Researcher: Which surface does this minibinder cover? The target is a phospholipase D from Acidobacteriota, possibly just one domain of it.

Target: MPNEVYTTREGSVTSVIERLLETITTSVDAALYRFNNANLARALQEAARRGARVRLLLDRNKYEESRSAQQVLSRAALPFRLLYGRKGPGSKMHHKFAILDNHTVLTGSYNWTPESEEQNYENLLVLREPAQVEAYQREFEALWEASREP

Starting binder: SPEEEVAAEVERIEARGPESENEALTLQHLKAILGIYQTKRAMRADPGNKKLQARLDFLQDLGEAIDDMY

Predicted structure:
Amino acid sequence: MPNEVYTTREGSVTSVIERLLETITTSVDAALYRFNNANLARALQEAARRGARVRLLLDRNKYEESRSAQQVLSRAALPFRLLYGRKGPGSKMHHKFAILDNHTVLTGSYNWTPESEEQNYENLLVLREPAQVEAYQREFEALWEASREP
Amino acid sequence: SPEEEVAAEVERIEARGPESENEALTLQHLKAILGIYQTKRAMRADPGNKKLQARLDFLQDLGEAIDDMY
């Protein structure tokens, strides 16, 4: 499967991510700086209902200040963990990537927010090269181990 | 606790004085985050207090606004 690039200038990135999440059978591991897009939260909930393991990492400070992120996670009953950046509370977990079924990585500039979808120029990269997927898997596992439940 | 971690970082930066414009903004952002934790703690002790809810809303909006500055 080839790598793909999508831009918000040319079309809906939410729709691309939704379609990819609909195909999930095994797992989603996502590290997301900002996450309050209700359609994507529903898509993750639906993947979990199909039996997929969903693991979410969010930036602790961004989560605490975002009523809408708290609401979408609560309404979708999505479990998640929180962490800071590498220098503690003054730094950010600034990733925007998801690993789908251990074979596909979504990454780029696109936060999972209406702002990214509706207002900003953003890109989404879809990567399927095994060595690249493995690199994101190592990153996710390291951050998961460093993270804490809310 | 996250509240204690943020409070310690605020104290560390204030005692030394911020060393850059970015660190000064980080300090202000952390103060808003600390206020969020403190307000939530007060709300647990006084459920339904509308003044505390308004303060929480203000601090959450402030935190997002400061974060957007840099």

Modeller: It covers a charged helical stretch, target R60 to Q70, and loops carrying Y33, Y84, P89, G90, K92 and R148. All three binder helices take part. The structures and every verdict on binding are computed, not measured.

Researcher: The first step replaces two binder residues, P2A/E9L. Which binds more tightly, this variant or the start?

Modeller: The start is predicted to, so it remains the current lead. In helix 1, A2 still touches target R60 and adds a backbone hydrogen bond to target Y84, while L9 keeps the contact with target P89. Binder E5 loses its own bond to Y84, which may offset the gain.

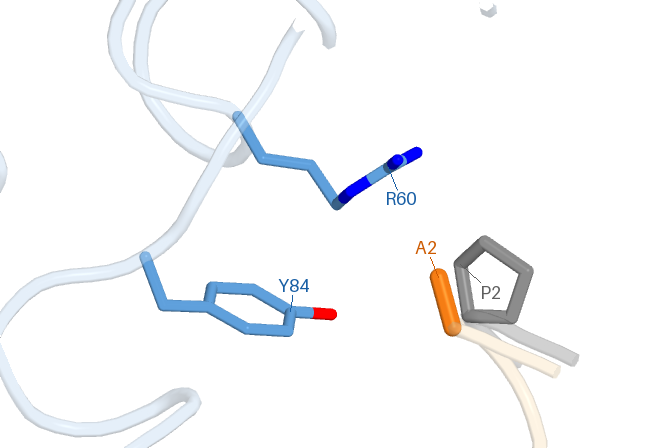
P2A beside target R60 and Y84, with the old side chain gray, the new one orange and target residues blue. Throughout, dashed lines are the polar contacts of just the one model drawn; only those that persist from model to model count as bonds in the text.

Researcher: Characterise the outcome of G63L/D67T, in helix 3.

Modeller: Predicted binding is impaired. L63 adds contact with target E65, but T67 keeps only a hydrogen bond to target K62. The aspartate bonded to target Y33 and formed salt bridges with K62 and K92, so losing its charge plausibly costs more than leucine adds.

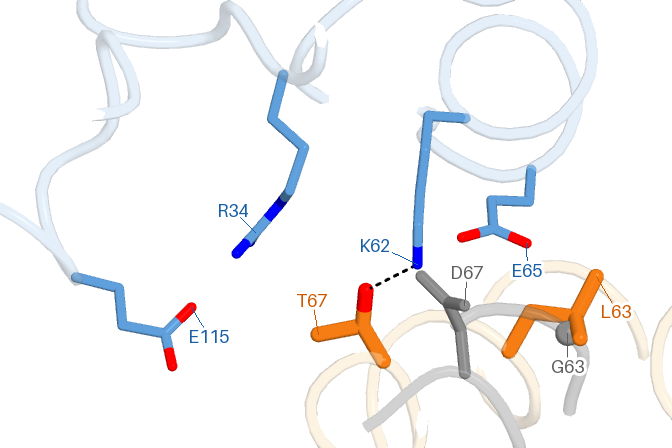
G63L/D67T near target K62 and E65, with the old binder overlaid on the new pose.

Researcher: Does V6S/D57F weaken or strengthen the grip?

Modeller: It strengthens the predicted grip and becomes the current lead. Binder position 6 only grazes target Y84 and P89 either way. In helix 3, F57 trades a salt bridge with target R67 for packing against it, keeping the backbone hydrogen bond. Aromatic rings pair well with arginine, though neither replacement is tested alone.

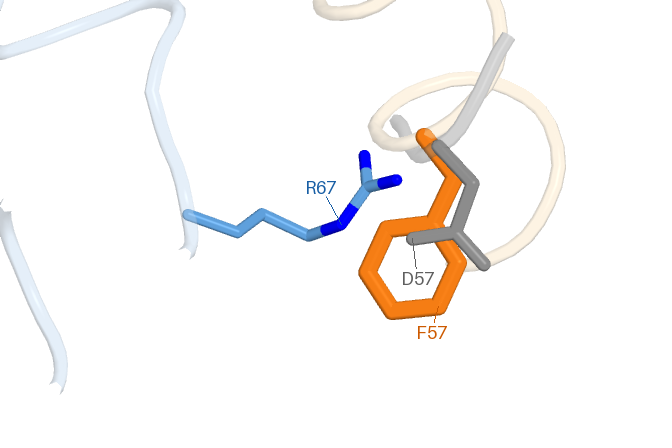
D57F beside target R67.

Researcher: Should P2D/I33L bind worse than the current lead?

Modeller: Yes, far worse in the prediction. D2 gains salt bridges with target R60 and R148 and a hydrogen bond to Y84, and binder L33 still meets target N61. But binder E5 loses Y84 and E9 loses P89, so the new bonds may come at the expense of helix 1's fit.

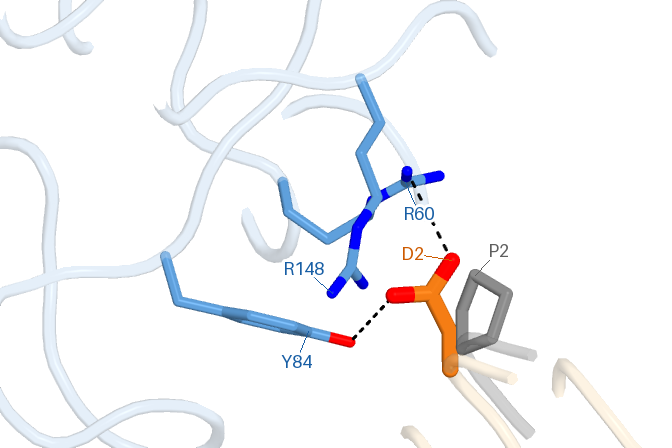
P2D with target R60, Y84 and R148.

Researcher: Does E5W/Q60H strengthen the hold?

Modeller: No, predicted binding is far weaker, and the binder cannot be placed reliably. Binder E5 linked target Y84 and R148, while binder Q60 hydrogen-bonded to target R67 and the backbone of target E64. Rings may fit these polar sites poorly, but the new contacts are unknown.

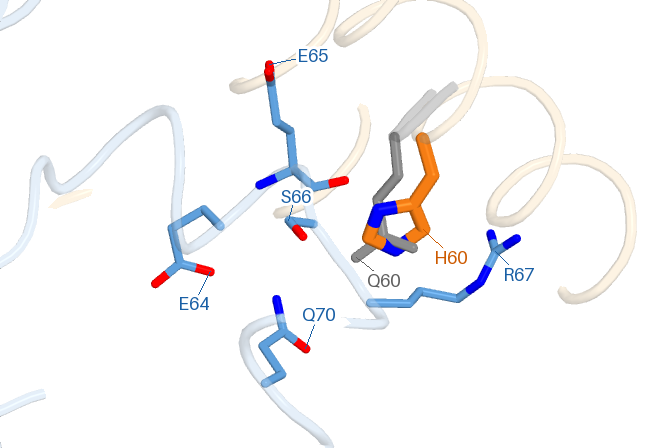
Q60H near target E64, E65 and R67.

Researcher: Would P2K/I36H make the binder better?

Modeller: Probably not; it looks far worse, again with an uncertain placement. Binder P2 lay against target R60, which could repel a lysine. Histidine also changes the nonpolar surface that binder I36, in helix 2, offered target E65.

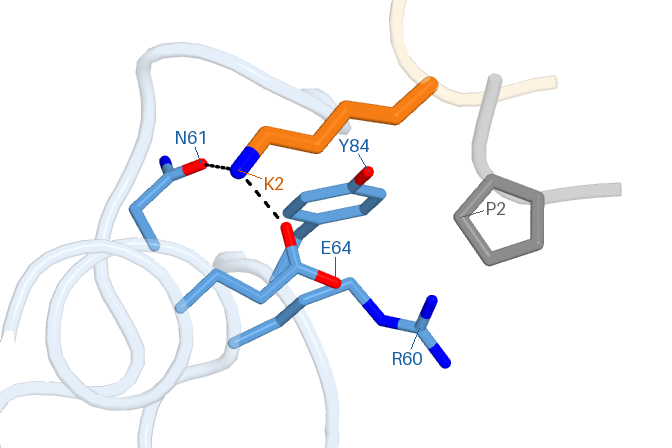
P2K near target R60 and Y84.

Researcher: Compare E9L/Q60R with the current lead. Which binds more tightly?

Modeller: The lead, by a wide predicted margin. L9 still meets target P89. The new arginine keeps the bond to target E64's backbone and reaches Q70, but leaves target R67. Binder F57 and D61 also lose their bonds to R67, suggesting charge repulsion, and E5 loses its bridge to target R148.

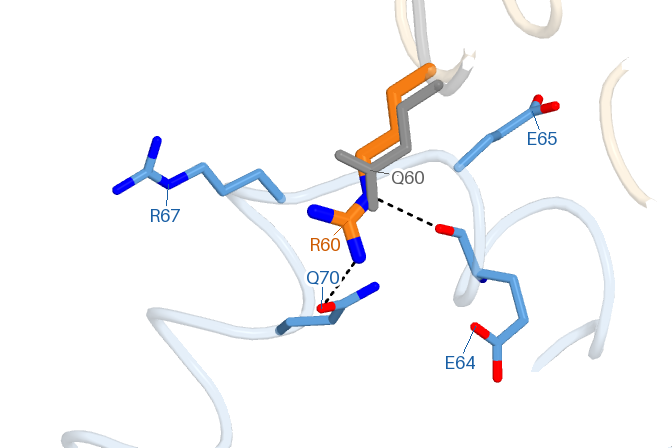
Q60R with target E64, R67 and Q70.

Researcher: What is the outcome of L30Y/D67A?

Modeller: Predicted binding is severely impaired. Binder Y30 stays against target P89 and G90, adding a hydrogen bond to G90's backbone. A67 has only a backbone bond to target K92, giving up Y33 and the lysine salt bridges. That again suggests the acid matters, though tyrosine may contribute to the loss.

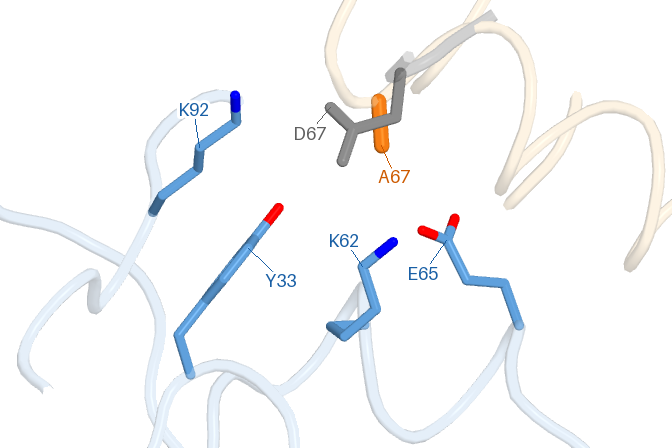
D67A with target Y33, K62 and K92.

Researcher: Does L30F/F57W tighten or loosen the grip?

Modeller: It loosens the predicted grip greatly, leaving no dependable arrangement. Binder L30 rested against target P89 and G90, and F57 against target R67. Both replacements add bulk, so crowding is possible at either site.

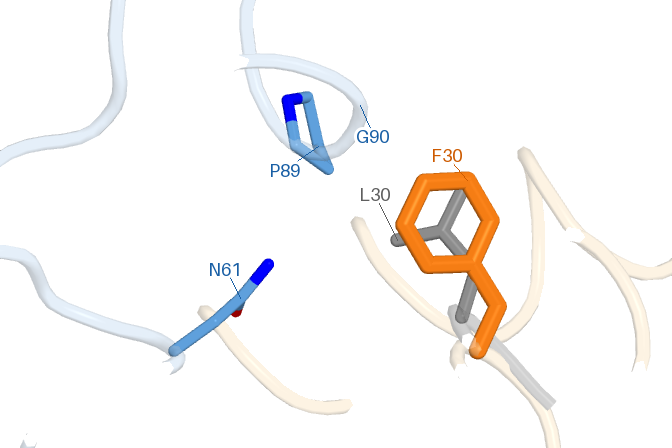
L30F beside target N61, P89 and G90.

Researcher: Is I33E/D61E expected to bind worse?

Modeller: Yes, far worse, and its position on the target is unresolved. A charge replaces the binder isoleucine that touched target N61, close to the acidic target E64 and E65. D61E keeps its charge but lengthens the side chain that paired with target R67. Either could be responsible.

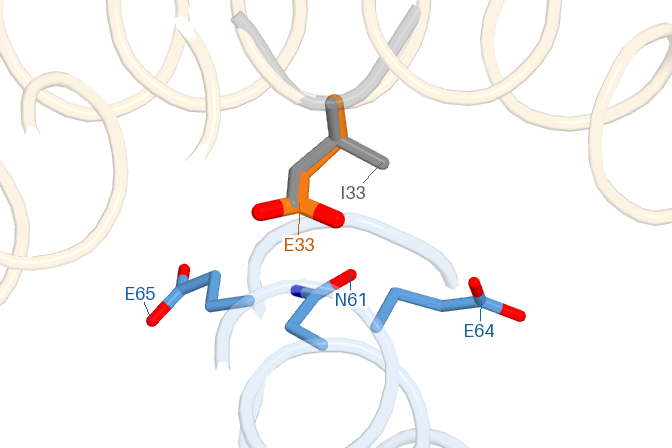
I33E near target N61, E64 and E65.

Researcher: Does I36V/Y37F, in helix 2, give a firmer hold?

Modeller: No, predicted binding gets weaker. The shorter V36 loses target E65 and only brushes target E64, although binder I33 picks up E65. F37 still lies against E64 without the hydroxyl, and binder E5 loses target Y84. Trimming these side chains may loosen the fit.

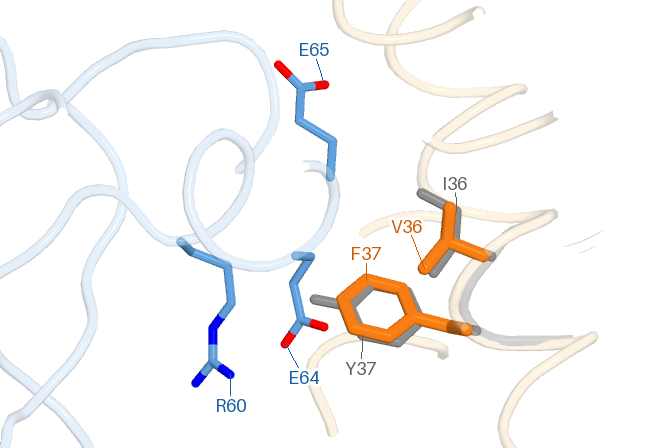
I36V/Y37F with target R60, E64 and E65.

Researcher: Would D68N/Y70R be an improvement?

Modeller: Probably, yes; it is predicted to bind better and becomes the current lead. Neither old residue held a lasting contact, nor does N68. At the binder's tail, R70 now hydrogen-bonds to target G90's backbone, despite the positive target K92 nearby. That bond may help, as may removing the charge at binder position 68.

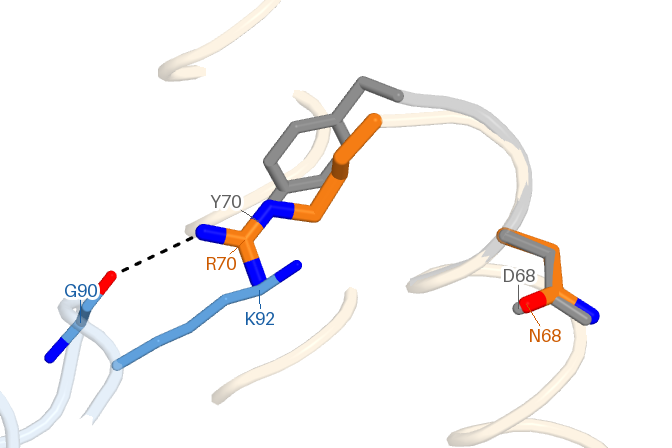
D68N/Y70R near target G90 and K92.

Researcher: Which binds more tightly, A45K/R55K or the current lead?

Modeller: Neither; the predictions look equivalent, so the lead stays. These binder positions, in helices 2 and 3, make no persistent contact with the target before or after, which probably explains the tolerance.

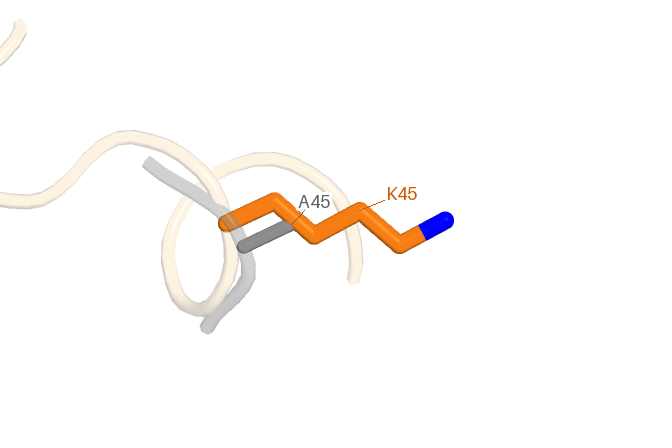
A45K, with no target residue close enough to draw.

Researcher: Characterise binding with F57M/Q60N.

Modeller: It is heavily impaired in the model. M57 scarcely reaches target R67. The shorter N60 still touches target E65 and R67 but loses glutamine's hydrogen bonds, and binder D61 loses its salt bridge. The hold around R67 seems to depend on reach as well as chemistry.

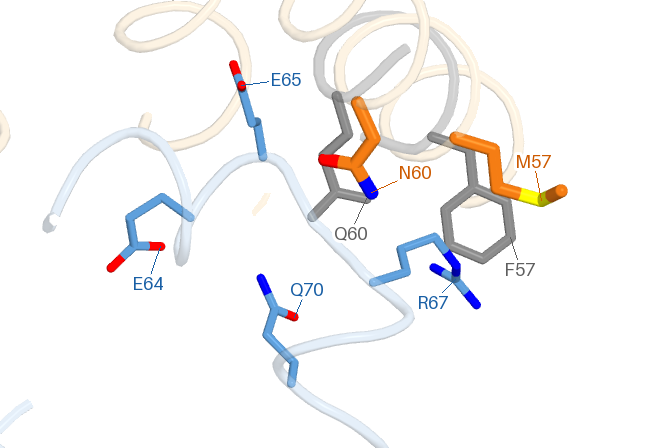
F57M/Q60N with target E64, E65 and R67.

Researcher: Does Y37Q/F57Y weaken or strengthen the grip?

Modeller: It is predicted to weaken it. Y57 preserves phenylalanine's contacts with target R67, whereas Q37 largely withdraws from target E64, which binder I36 now touches. The lost ring at binder position 37 is the likelier cause, though it is not isolated.

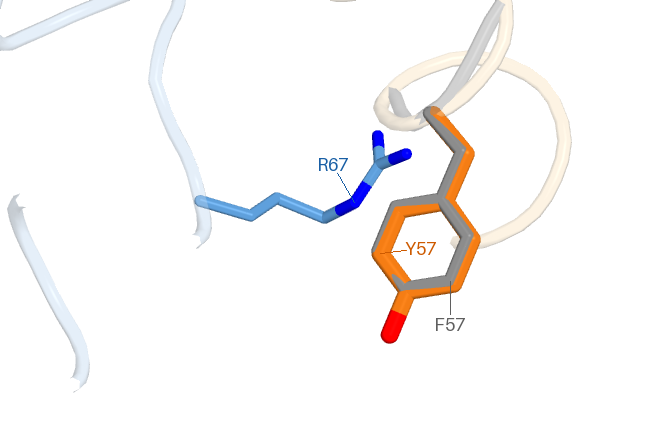
F57Y beside target R67.

Researcher: Should E5N/D61L bind worse than the current lead?

Modeller: Yes, much worse by prediction. N5 still hydrogen-bonds to target Y84 but has no charge to pair with R148. Binder L61 leaves target R67, and F57 loses its backbone bond there. Both target arginines lose acidic partners, a plausible cause.

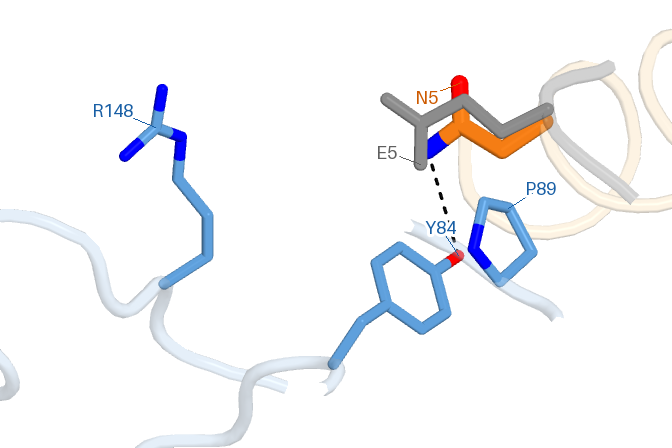
E5N with target Y84, P89 and R148.

Researcher: Does L30I/E64K strengthen the hold?

Modeller: No, modelled binding weakens. I30 keeps the contacts with target P89 and G90. Binder E64 sat near the like-charged target E65, so lysine might seem attractive. However, it loses a backbone hydrogen bond to E65 and approaches the positive target R67, perhaps exchanging one repulsion for another.

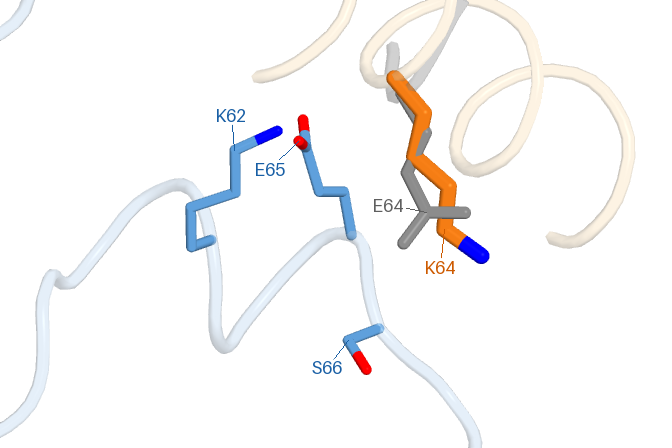
E64K near target K62, E65 and S66.

Researcher: Would K40L/D61Q make the binder better?

Modeller: Probably not; it looks far worse. L40 gives up the salt bridge with target E64, and binder Q61 the one with target R67. Binder F57 and Q60 also lose some hold on R67, and E5 loses its bridge to target R148. Neutral side chains seem poor substitutes in these charge pairs.

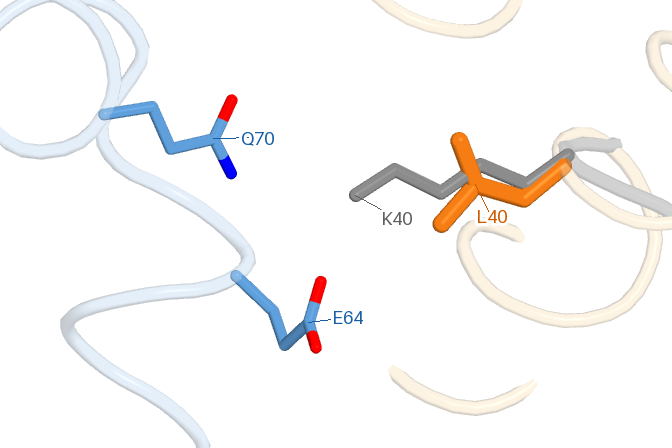
K40L near target E64 and Q70.

Researcher: Which design is best overall?

Modeller: The one carrying V6S/D57F/D68N/Y70R. It is predicted to bind far better than the start, with a confidently modelled interface.

Final binder: SPEEESAAEVERIEARGPESENEALTLQHLKAILGIYQTKRAMRADPGNKKLQARLFFLQDLGEAIDNMR

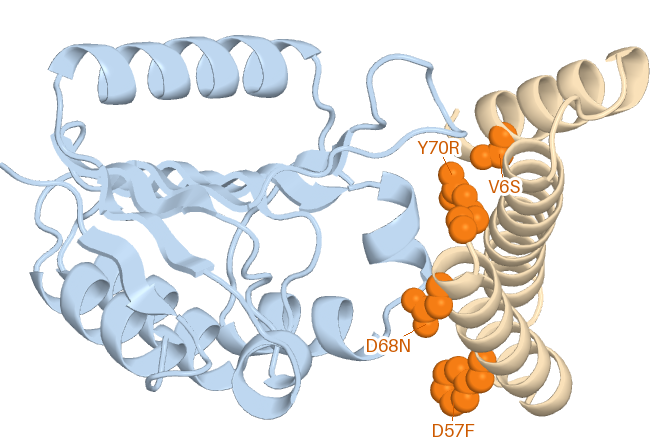
The final complex, target pale blue and binder pale orange, with side chains that differ from the start as orange spheres.

Researcher: So what does this target want from a binder?

Modeller: The predictions favor surrounding target R67 with a phenylalanine at binder position 57, a glutamine at 60 and an aspartate at 61. They favor further charge pairs: binder E5 with target R148, binder K40 with target E64, and binder D67 with target K62 and K92. In helix 2 they favor moderate nonpolar side chains at 30, 33 and 36, with tyrosine at 37. A terminal arginine reaching target G90 may help too.

Replacements come in pairs, so each individual preference is an inference. The pattern argues against neutralising those charges, putting rings at binder position 30, bringing positive charge near target R67, or adding bonds that displace existing ones.